# Shaping a nanobody against a transposase-related protein

The target is a putative transposase helix-turn-helix domain-containing protein from Bacillales, or possibly one domain of it. The binding site spans two helical stretches and the loops that follow them, mixing aromatic side chains with lysines and glutamates.

Target sequence: MKRAYLIEIKPTTEQISKIRQTIGVCRYIYNLYISKNKEVYESEGKFLSGYDFSKWLNNIHTKECDQWIKEVSSKAVKQAIMNGDKAFKRFFKGLSKFPRYKKRRSNM

Starting nanobody: EVQLLESGGGLVQPGGSLRLSCAASGFTFRRYTDSWVRQAPGKGPEWVSGILSSGSYIYYADSVKGRFTISRDNSKNTLYLQMNSLRAEDTAVYYCARREFDPNDDSRDYRGQGTLVTVSS

The two are predicted to dock like this:
Amino acid sequence: MKRAYLIEIKPTTEQISKIRQTIGVCRYIYNLYISKNKEVYESEGKFLSGYDFSKWLNNIHTKECDQWIKEVSSKAVKQAIMNGDKAFKRFFKGLSKFPRYKKRRSNM
Amino acid sequence: EVQLLESGGGLVQPGGSLRLSCAASGFTFRRYTDSWVRQAPGKGPEWVSGILSSGSYIYYADSVKGRFTISRDNSKNTLYLQMNSLRAEDTAVYYCARREFDPNDDSRDYRGQGTLVTVSS
Repeated sequence: MKRAYLIEIKPTTEQISKIRQTIGVCRYIYNLYISKNKEVYESEGKFLSGYDFSKWLNNIHTKECDQWIKEVSSKAVKQAIMNGDKAFKRFFKGLSKFPRYKKRRSNM
Repeated sequence: EVQLLESGGGLVQPGGSLRLSCAASGFTFRRYTDSWVRQAPGKGPEWVSGILSSGSYIYYADSVKGRFTISRDNSKNTLYLQMNSLRAEDTAVYYCARREFDPNDDSRDYRGQGTLVTVSS
């Protein structure tokens, strides 16, 4: 009989700190994407796709400020942007309300 | 009084083409999304295509990509759906839908009465 091998993995103090940094960066990036889209929508009535936002983030924004974003996994950042992109597409289809900013989660 | 009025439906053979129109009147908001939603007999609604009022974002359902083209003429406040290479499964009532939204206010959703498209030999 072959069975899935369950391994309990306990992160080190450094790994816990890195996880918290990643979560915070991803929340920030998601909220920045929402904010940038709200700005573009209000001024021009346009939608900024997750792809175009990623290009702006990597090619312009992080060269001028927020360079610490580059210290977090690019995969995690891309996923946060794609989550925002999906939220806007659901809104355009009438399936949800306008995307809201994410808040820092309470331990309670 | 706001109104969405679809036209252009009819009977067409498989492989044929048809263009739907949706005339909008009485709307005052400048920020909106227009969509074509279809409902076949015995099935739920399917959002087949949509376009922002600016034209900056357009989407298509996978089932119609490459065959259907959505467009707007803002001077006539009219939404179009060009349907090419029609198939039997495209048979449905096609509705024009508009979502008005200001980020500082609630959205308002409107739908027309629909136009029937039948694809049959």

Numbering is sequential along each chain and follows no antibody scheme. One side of the site includes target Lys38, Tyr41, Glu42 and Glu44 in a helix, then Gly45, Lys46 and Phe47 in a loop. The other includes helical Lys89, Phe91, Phe92 and Lys93, then a loop running from Gly94 to Arg100.

The structures are predictions, and every change in binding is a computer's estimate from them, with nothing measured. Each variant is compared with the template, the best design so far. CDR1, CDR2 and CDR3 are the nanobody's binding loops.

## 1. S54W

Q: What happens when tryptophan replaces Ser54 in CDR2?

A: Computed binding goes down. The serine rests against target Gly45 and hydrogen-bonds to its backbone. The variant has no reliable pose, but a large ring plausibly fits poorly where a small hydroxyl sits so close to the main chain.

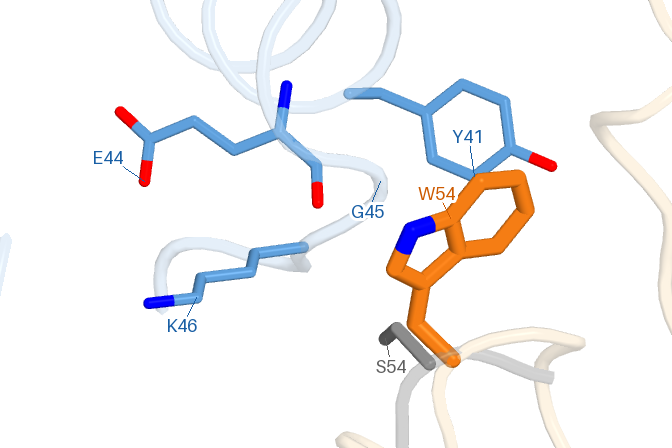
S54W is shown with the old side chain in gray, the new one in orange, and target Tyr41, Glu44, Gly45 and Lys46 in blue. Here and below, any dashes link polar atoms that lie close in one sampled model; the text goes by what most predictions agree on, which may be fewer bonds.

## 2. R31T and L52Q

Q: How does the nanobody fare with threonine at 31 in CDR1 and glutamine at 52 in CDR2?

A: It is expected to be a weaker binder. In the template, Arg31 hydrogen-bonds to the backbone of target Tyr41 and Glu42, while Leu52 lies against target Lys46, Phe47 and Phe92. Shorter reach at 31 or added polarity at 52 could be responsible, though the variant cannot be placed with confidence.

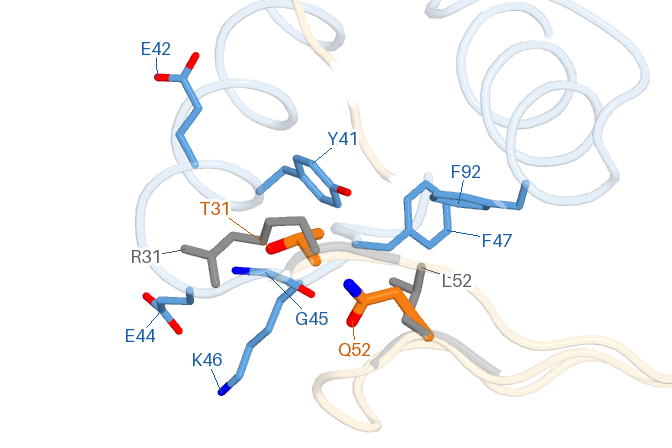
R31T and L52Q are laid onto the template's pose near target Tyr41, Glu42, Phe47 and Phe92.

## 3. L52K and S54D

Q: What about two charges in CDR2, lysine at 52 and aspartate at 54?

A: Predicted affinity decreases, and no dependable pose emerges. Lysine would bring charge to the leucine's place beside target Phe47 and Phe92. Aspartate normally cannot donate a hydrogen bond, as serine may do to target Gly45. Either substitution could be costly.

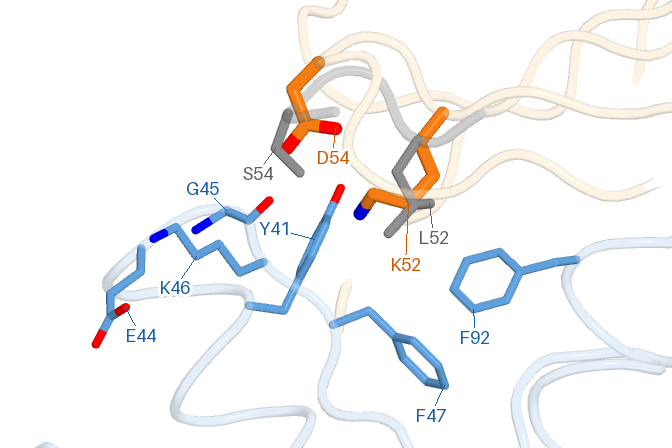
L52K and S54D appear with target Gly45, Lys46, Phe47 and Phe92.

## 4. P103L

Q: What comes of exchanging Pro103 for leucine in CDR3?

A: Computed binding stays about level, so the template keeps proline. Leucine retains the contacts with target Lys38 and Phe98 and also reaches Tyr41 and Glu42. Meanwhile binder Phe101 loses touch with target Phe98, so the gains and loss may cancel.

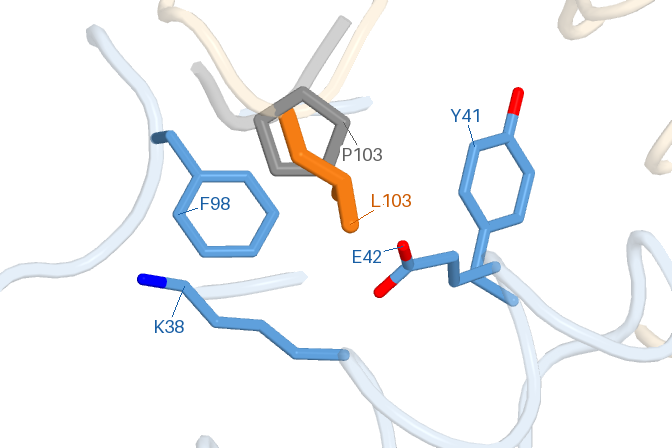
P103L is drawn with target Lys38, Tyr41, Glu42 and Phe98.

## 5. R99T and P103W

Q: What follows when CDR3 takes threonine at 99 and tryptophan at 103?

A: The pair is predicted to destabilize the complex. Binder Arg99 hydrogen-bonds to the backbone of target Phe91 and Ser96, which threonine is probably too short to reach. Tryptophan might also crowd the proline's spot by target Lys38 and Phe98. With the pose uncertain, both ideas remain inferences.

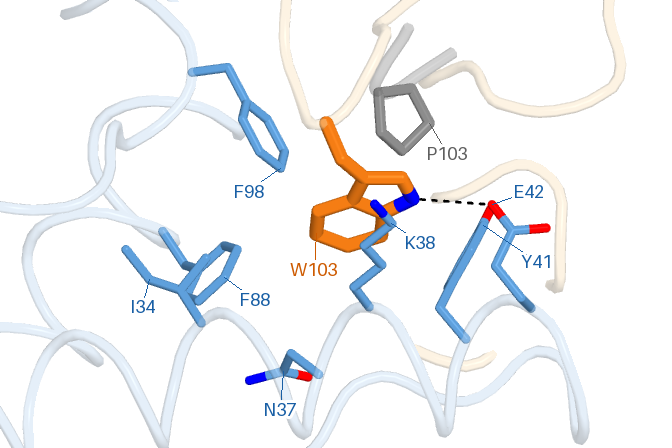
This view shows P103W with target Lys38, Tyr41, Phe88 and Phe98.

## 6. R99P

Q: And if the only substitution is proline for binder Arg99?

A: By the model, this variant is less likely to bind, and its placement is unclear. Besides making hydrogen bonds, the arginine lies along target Phe91 and Gly94. Proline has neither its length nor its hydrogen-bond donors, and may also bend CDR3.

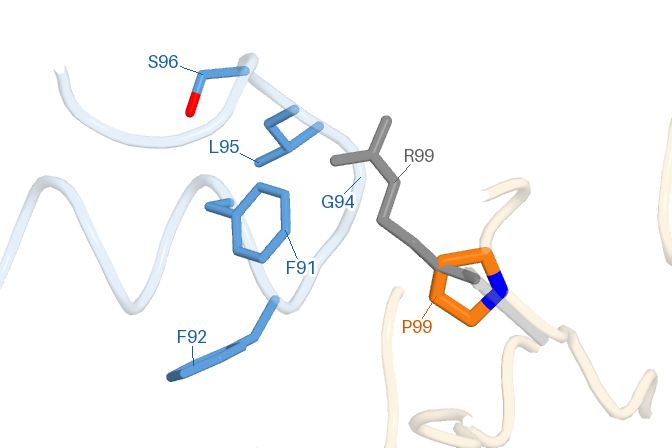
R99P is overlaid on the template's pose beside target Phe91, Gly94 and Ser96.

## 7. L52G

Q: What does changing binder Leu52 to glycine do?

A: Predicted affinity falls. No trustworthy pose results, but glycine has no side chain to set against target Lys46, Phe47 and Phe92. This lone substitution suggests that the leucine's nonpolar bulk matters, although a more flexible CDR2 could contribute.

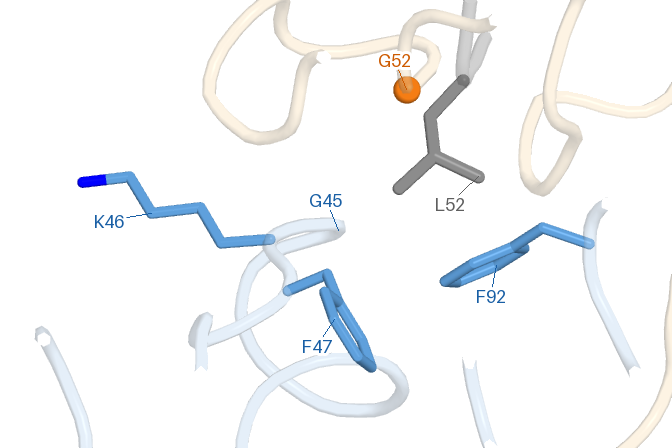
Target Gly45, Lys46, Phe47 and Phe92 frame L52G.

## 8. R99N

Q: How does asparagine compare with arginine at binder position 99?

A: It is expected to give a weaker binder, again without a well-defined pose. An amide can donate hydrogen bonds, but this one probably cannot reach the backbone of both target Phe91 and Ser96. All the replacements tried here lack arginine's length and positive charge.

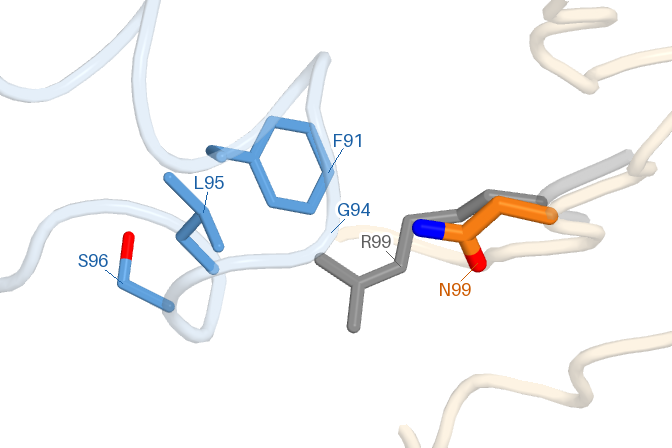
R99N is pictured with target Phe91, Gly94, Leu95 and Ser96.

## 9. T33I

Q: What is the effect of isoleucine in place of Thr33 in CDR1?

A: Computed binding goes up, and T33I joins the template. Both residues touch target Phe92, but isoleucine trades a hydroxyl for more hydrocarbon, which likely suits the aromatic ring. Other shifts are mixed: binder Pro103 gains contact with target Glu42, binder Asp102 approaches that same negative charge, and binder Leu52 loses target Phe92.

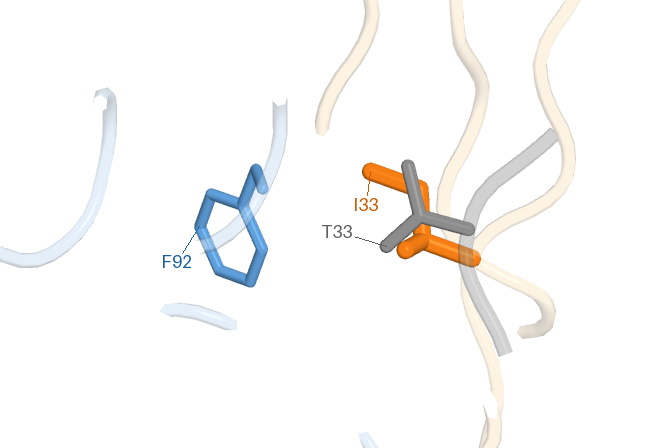
T33I is shown next to target Phe92.

## 10. Y57N

Q: What happens when Tyr57 in CDR2 becomes asparagine?

A: Predicted affinity increases, so Y57N is carried forward. Tyrosine leans on target Phe47 and Phe92, whereas asparagine touches Phe47 and hydrogen-bonds to its backbone. A short amide seems well matched to this loop.

Elsewhere, binder Arg31 exchanges its backbone hydrogen bonds for a salt bridge with target Glu42. Binder Ile33 and Leu52 gain target Phe91 and Tyr41 respectively, while framework Trp47 loses its hydrogen bond to target Lys93. The benefit may therefore be spread across the interface.

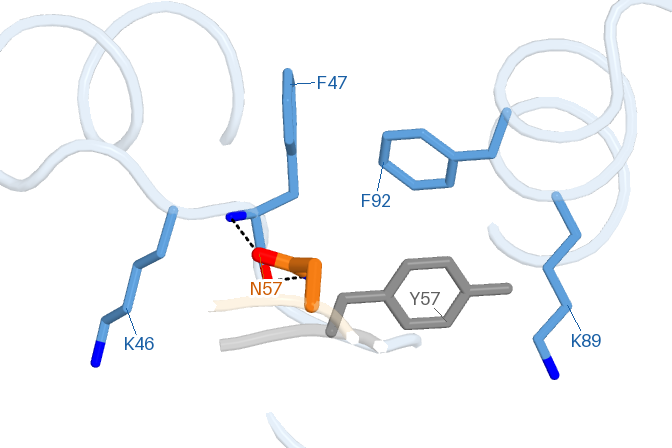
Y57N appears with target Lys46, Phe47, Lys89 and Phe92.

## 11. I33V and S56R

Q: What comes of pairing valine at 33 in CDR1 with arginine at 56 in CDR2?

A: Binding is less likely, by the model. The smaller valine keeps target Phe92 but loses Phe91. Arginine gives up the serine's hydrogen bond to the backbone of target Gly45 and only grazes Glu44 and Lys46. Salt bridges from binder Arg31 to target Glu42 and binder Asp106 to target Lys97 also disappear. Neither substitution can be singled out.

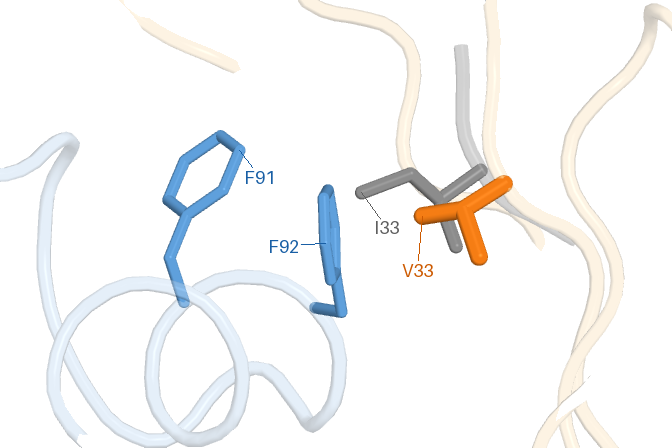
This close-up shows I33V with target Phe91 and Phe92.

## 12. N57V

Q: How does valine do in place of binder Asn57?

A: It is predicted to destabilize the complex. Valine's side chain cannot hydrogen-bond to the backbone of target Phe47, and it finds no lasting contact instead. Binder Arg31 also reverts from its salt bridge to backbone bonds, and binder Asp102 nears target Glu42, possibly adding repulsion.

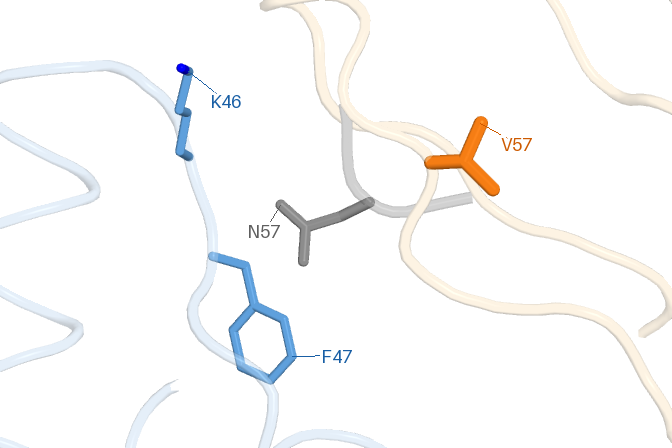
N57V is drawn with target Lys46 and Phe47.

## 13. R31F and I33L

Q: What if CDR1 carries phenylalanine at 31 and leucine at 33?

A: Computed binding drops. Phe31 lies against target Tyr41, Glu44 and Gly45, and its backbone hydrogen-bonds to Tyr41, but it cannot keep the salt bridge with Glu42. Leu33 touches target Phe92 without reaching Phe91 as isoleucine does. Either loss might outweigh the new packing.

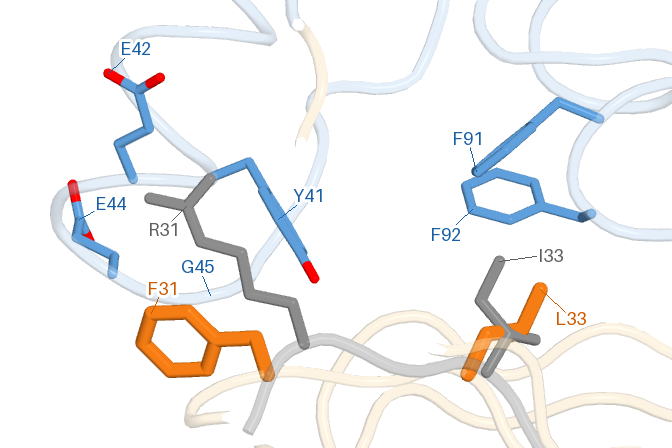
R31F and I33L are pictured with target Tyr41, Glu42, Phe91 and Phe92.

## 14. S35E and N57S

Q: Where do glutamate at 35 in CDR1 and serine at 57 in CDR2 lead?

A: This variant is expected to be a far weaker binder, and has no credible pose. Binder Ser35 only brushes target Phe92, so glutamate might force a charge into tight, nonpolar surroundings. Serine may be too short to keep the asparagine's bond to target Phe47. The contacts alone do not explain so large a drop.

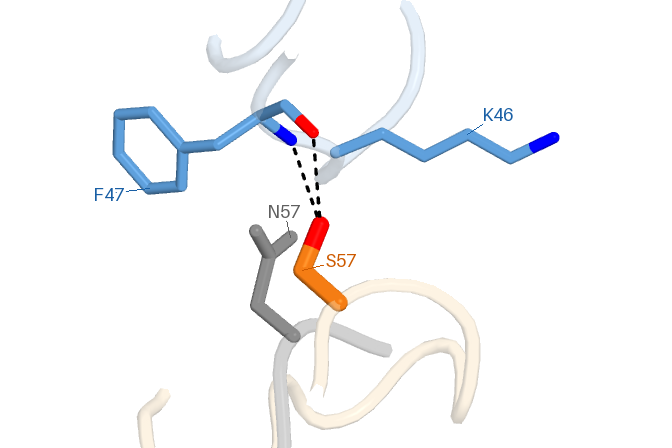
Target Lys46 and Phe47 accompany N57S in this view.

## 15. R31Y and N57Y

Q: What results from placing tyrosine at binder position 31 and restoring it at 57?

A: Predicted affinity decreases. Tyr31 settles against target Tyr41, Glu44 and Gly45, and Tyr57 against target Phe47, Lys89 and Phe92. However, the salt bridge to target Glu42 and the hydrogen bond to Phe47 are gone, as is binder Ile33's contact with target Phe91. The added rings apparently do not compensate.

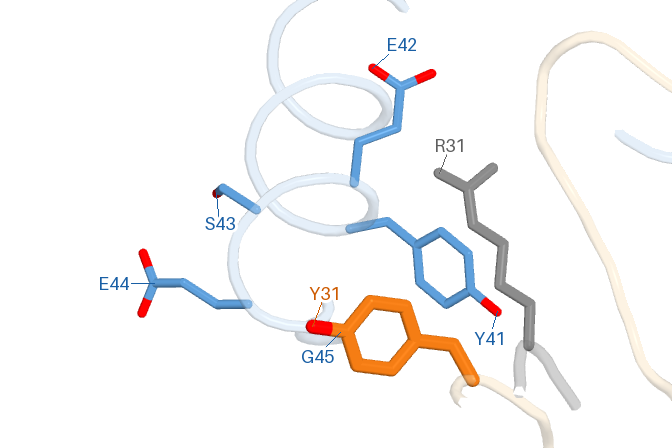
R31Y appears beside the target stretch from Tyr41 to Gly45.

## 16. S56R and Y59L

Q: How does arginine at 56 fare alongside leucine at 59, both in CDR2?

A: Together they are predicted to stabilize the complex, and both enter the template. Where serine hydrogen-bonds to the backbone of target Gly45, arginine bonds to that of Glu44 and lies along Gly45 and Lys46, despite the lysine's like charge. Leu59 keeps the tyrosine's contact with target Phe92 but drops Lys89, and framework Trp47 now meets Phe92 too. The gain could come from either substitution or both.

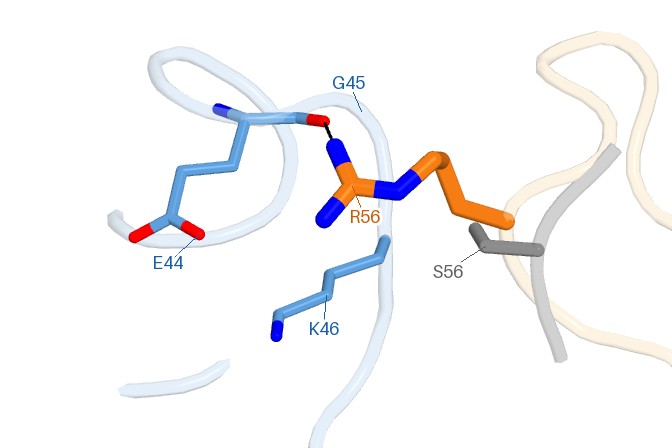
S56R is shown with target Glu44, Gly45 and Lys46.

## 17. R56N

Q: What follows from switching binder Arg56 to asparagine?

A: Predicted affinity is essentially unchanged, and the template keeps arginine. Asparagine hydrogen-bonds to the backbone of target Glu44 and Gly45 and touches Lys46 without bringing a like charge. A positive charge therefore seems unnecessary here.

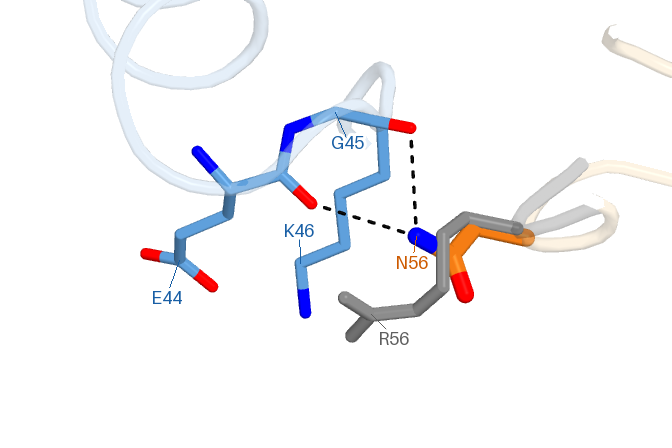
R56N is drawn alongside target Glu44, Gly45 and Lys46.

## What this target wants from a binder

The best design carries T33I, S56R, Y57N and Y59L. Its modelled interface is confident, and it is expected to be a far stronger binder than the starting nanobody.

Final sequence: EVQLLESGGGLVQPGGSLRLSCAASGFTFRRYIDSWVRQAPGKGPEWVSGILSSGRNILYADSVKGRFTISRDNSKNTLYLQMNSLRAEDTAVYYCARREFDPNDDSRDYRGQGTLVTVSS

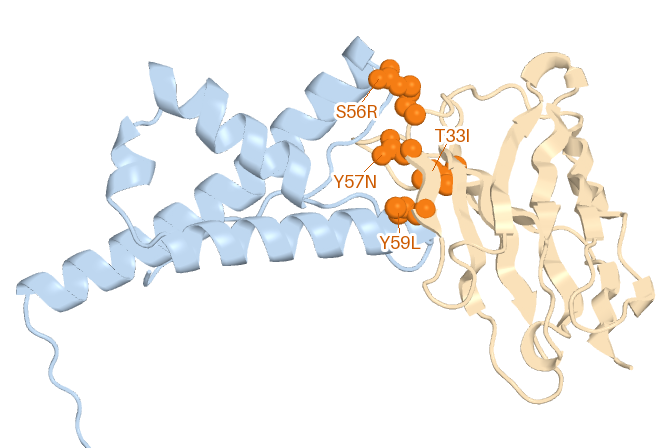
The whole final complex shows the target in pale blue and the binder in pale orange, with side chains that differ from the start as orange spheres.

The predictions favor nonpolar side chains over the target's aromatic patch of Tyr41, Phe47, Phe91 and Phe92. Binder Ile33, Trp47, Leu52, Leu59 and Phe101 cover it, with single substitutions supporting isoleucine at 33 and leucine at 52.

Around that patch, they favor hydrogen bonds to the target's backbone: a small serine at binder position 54, a short amide at 57, a long arginine at 99, and either arginine or asparagine at 56. Salt bridges complete the modelled interface, joining binder Arg31 to target Glu42 and binder Asp106 to target Lys97 and Arg100. Binder position 103 accepts proline or leucine.

The predictions argue against bulk at 54, stripping the side chain from 52, shortening Arg99, or putting valine or tyrosine at 57. Replacing Arg31 and adding charge at 35, 52 or 54 also look unfavorable, though that evidence comes only from paired substitutions.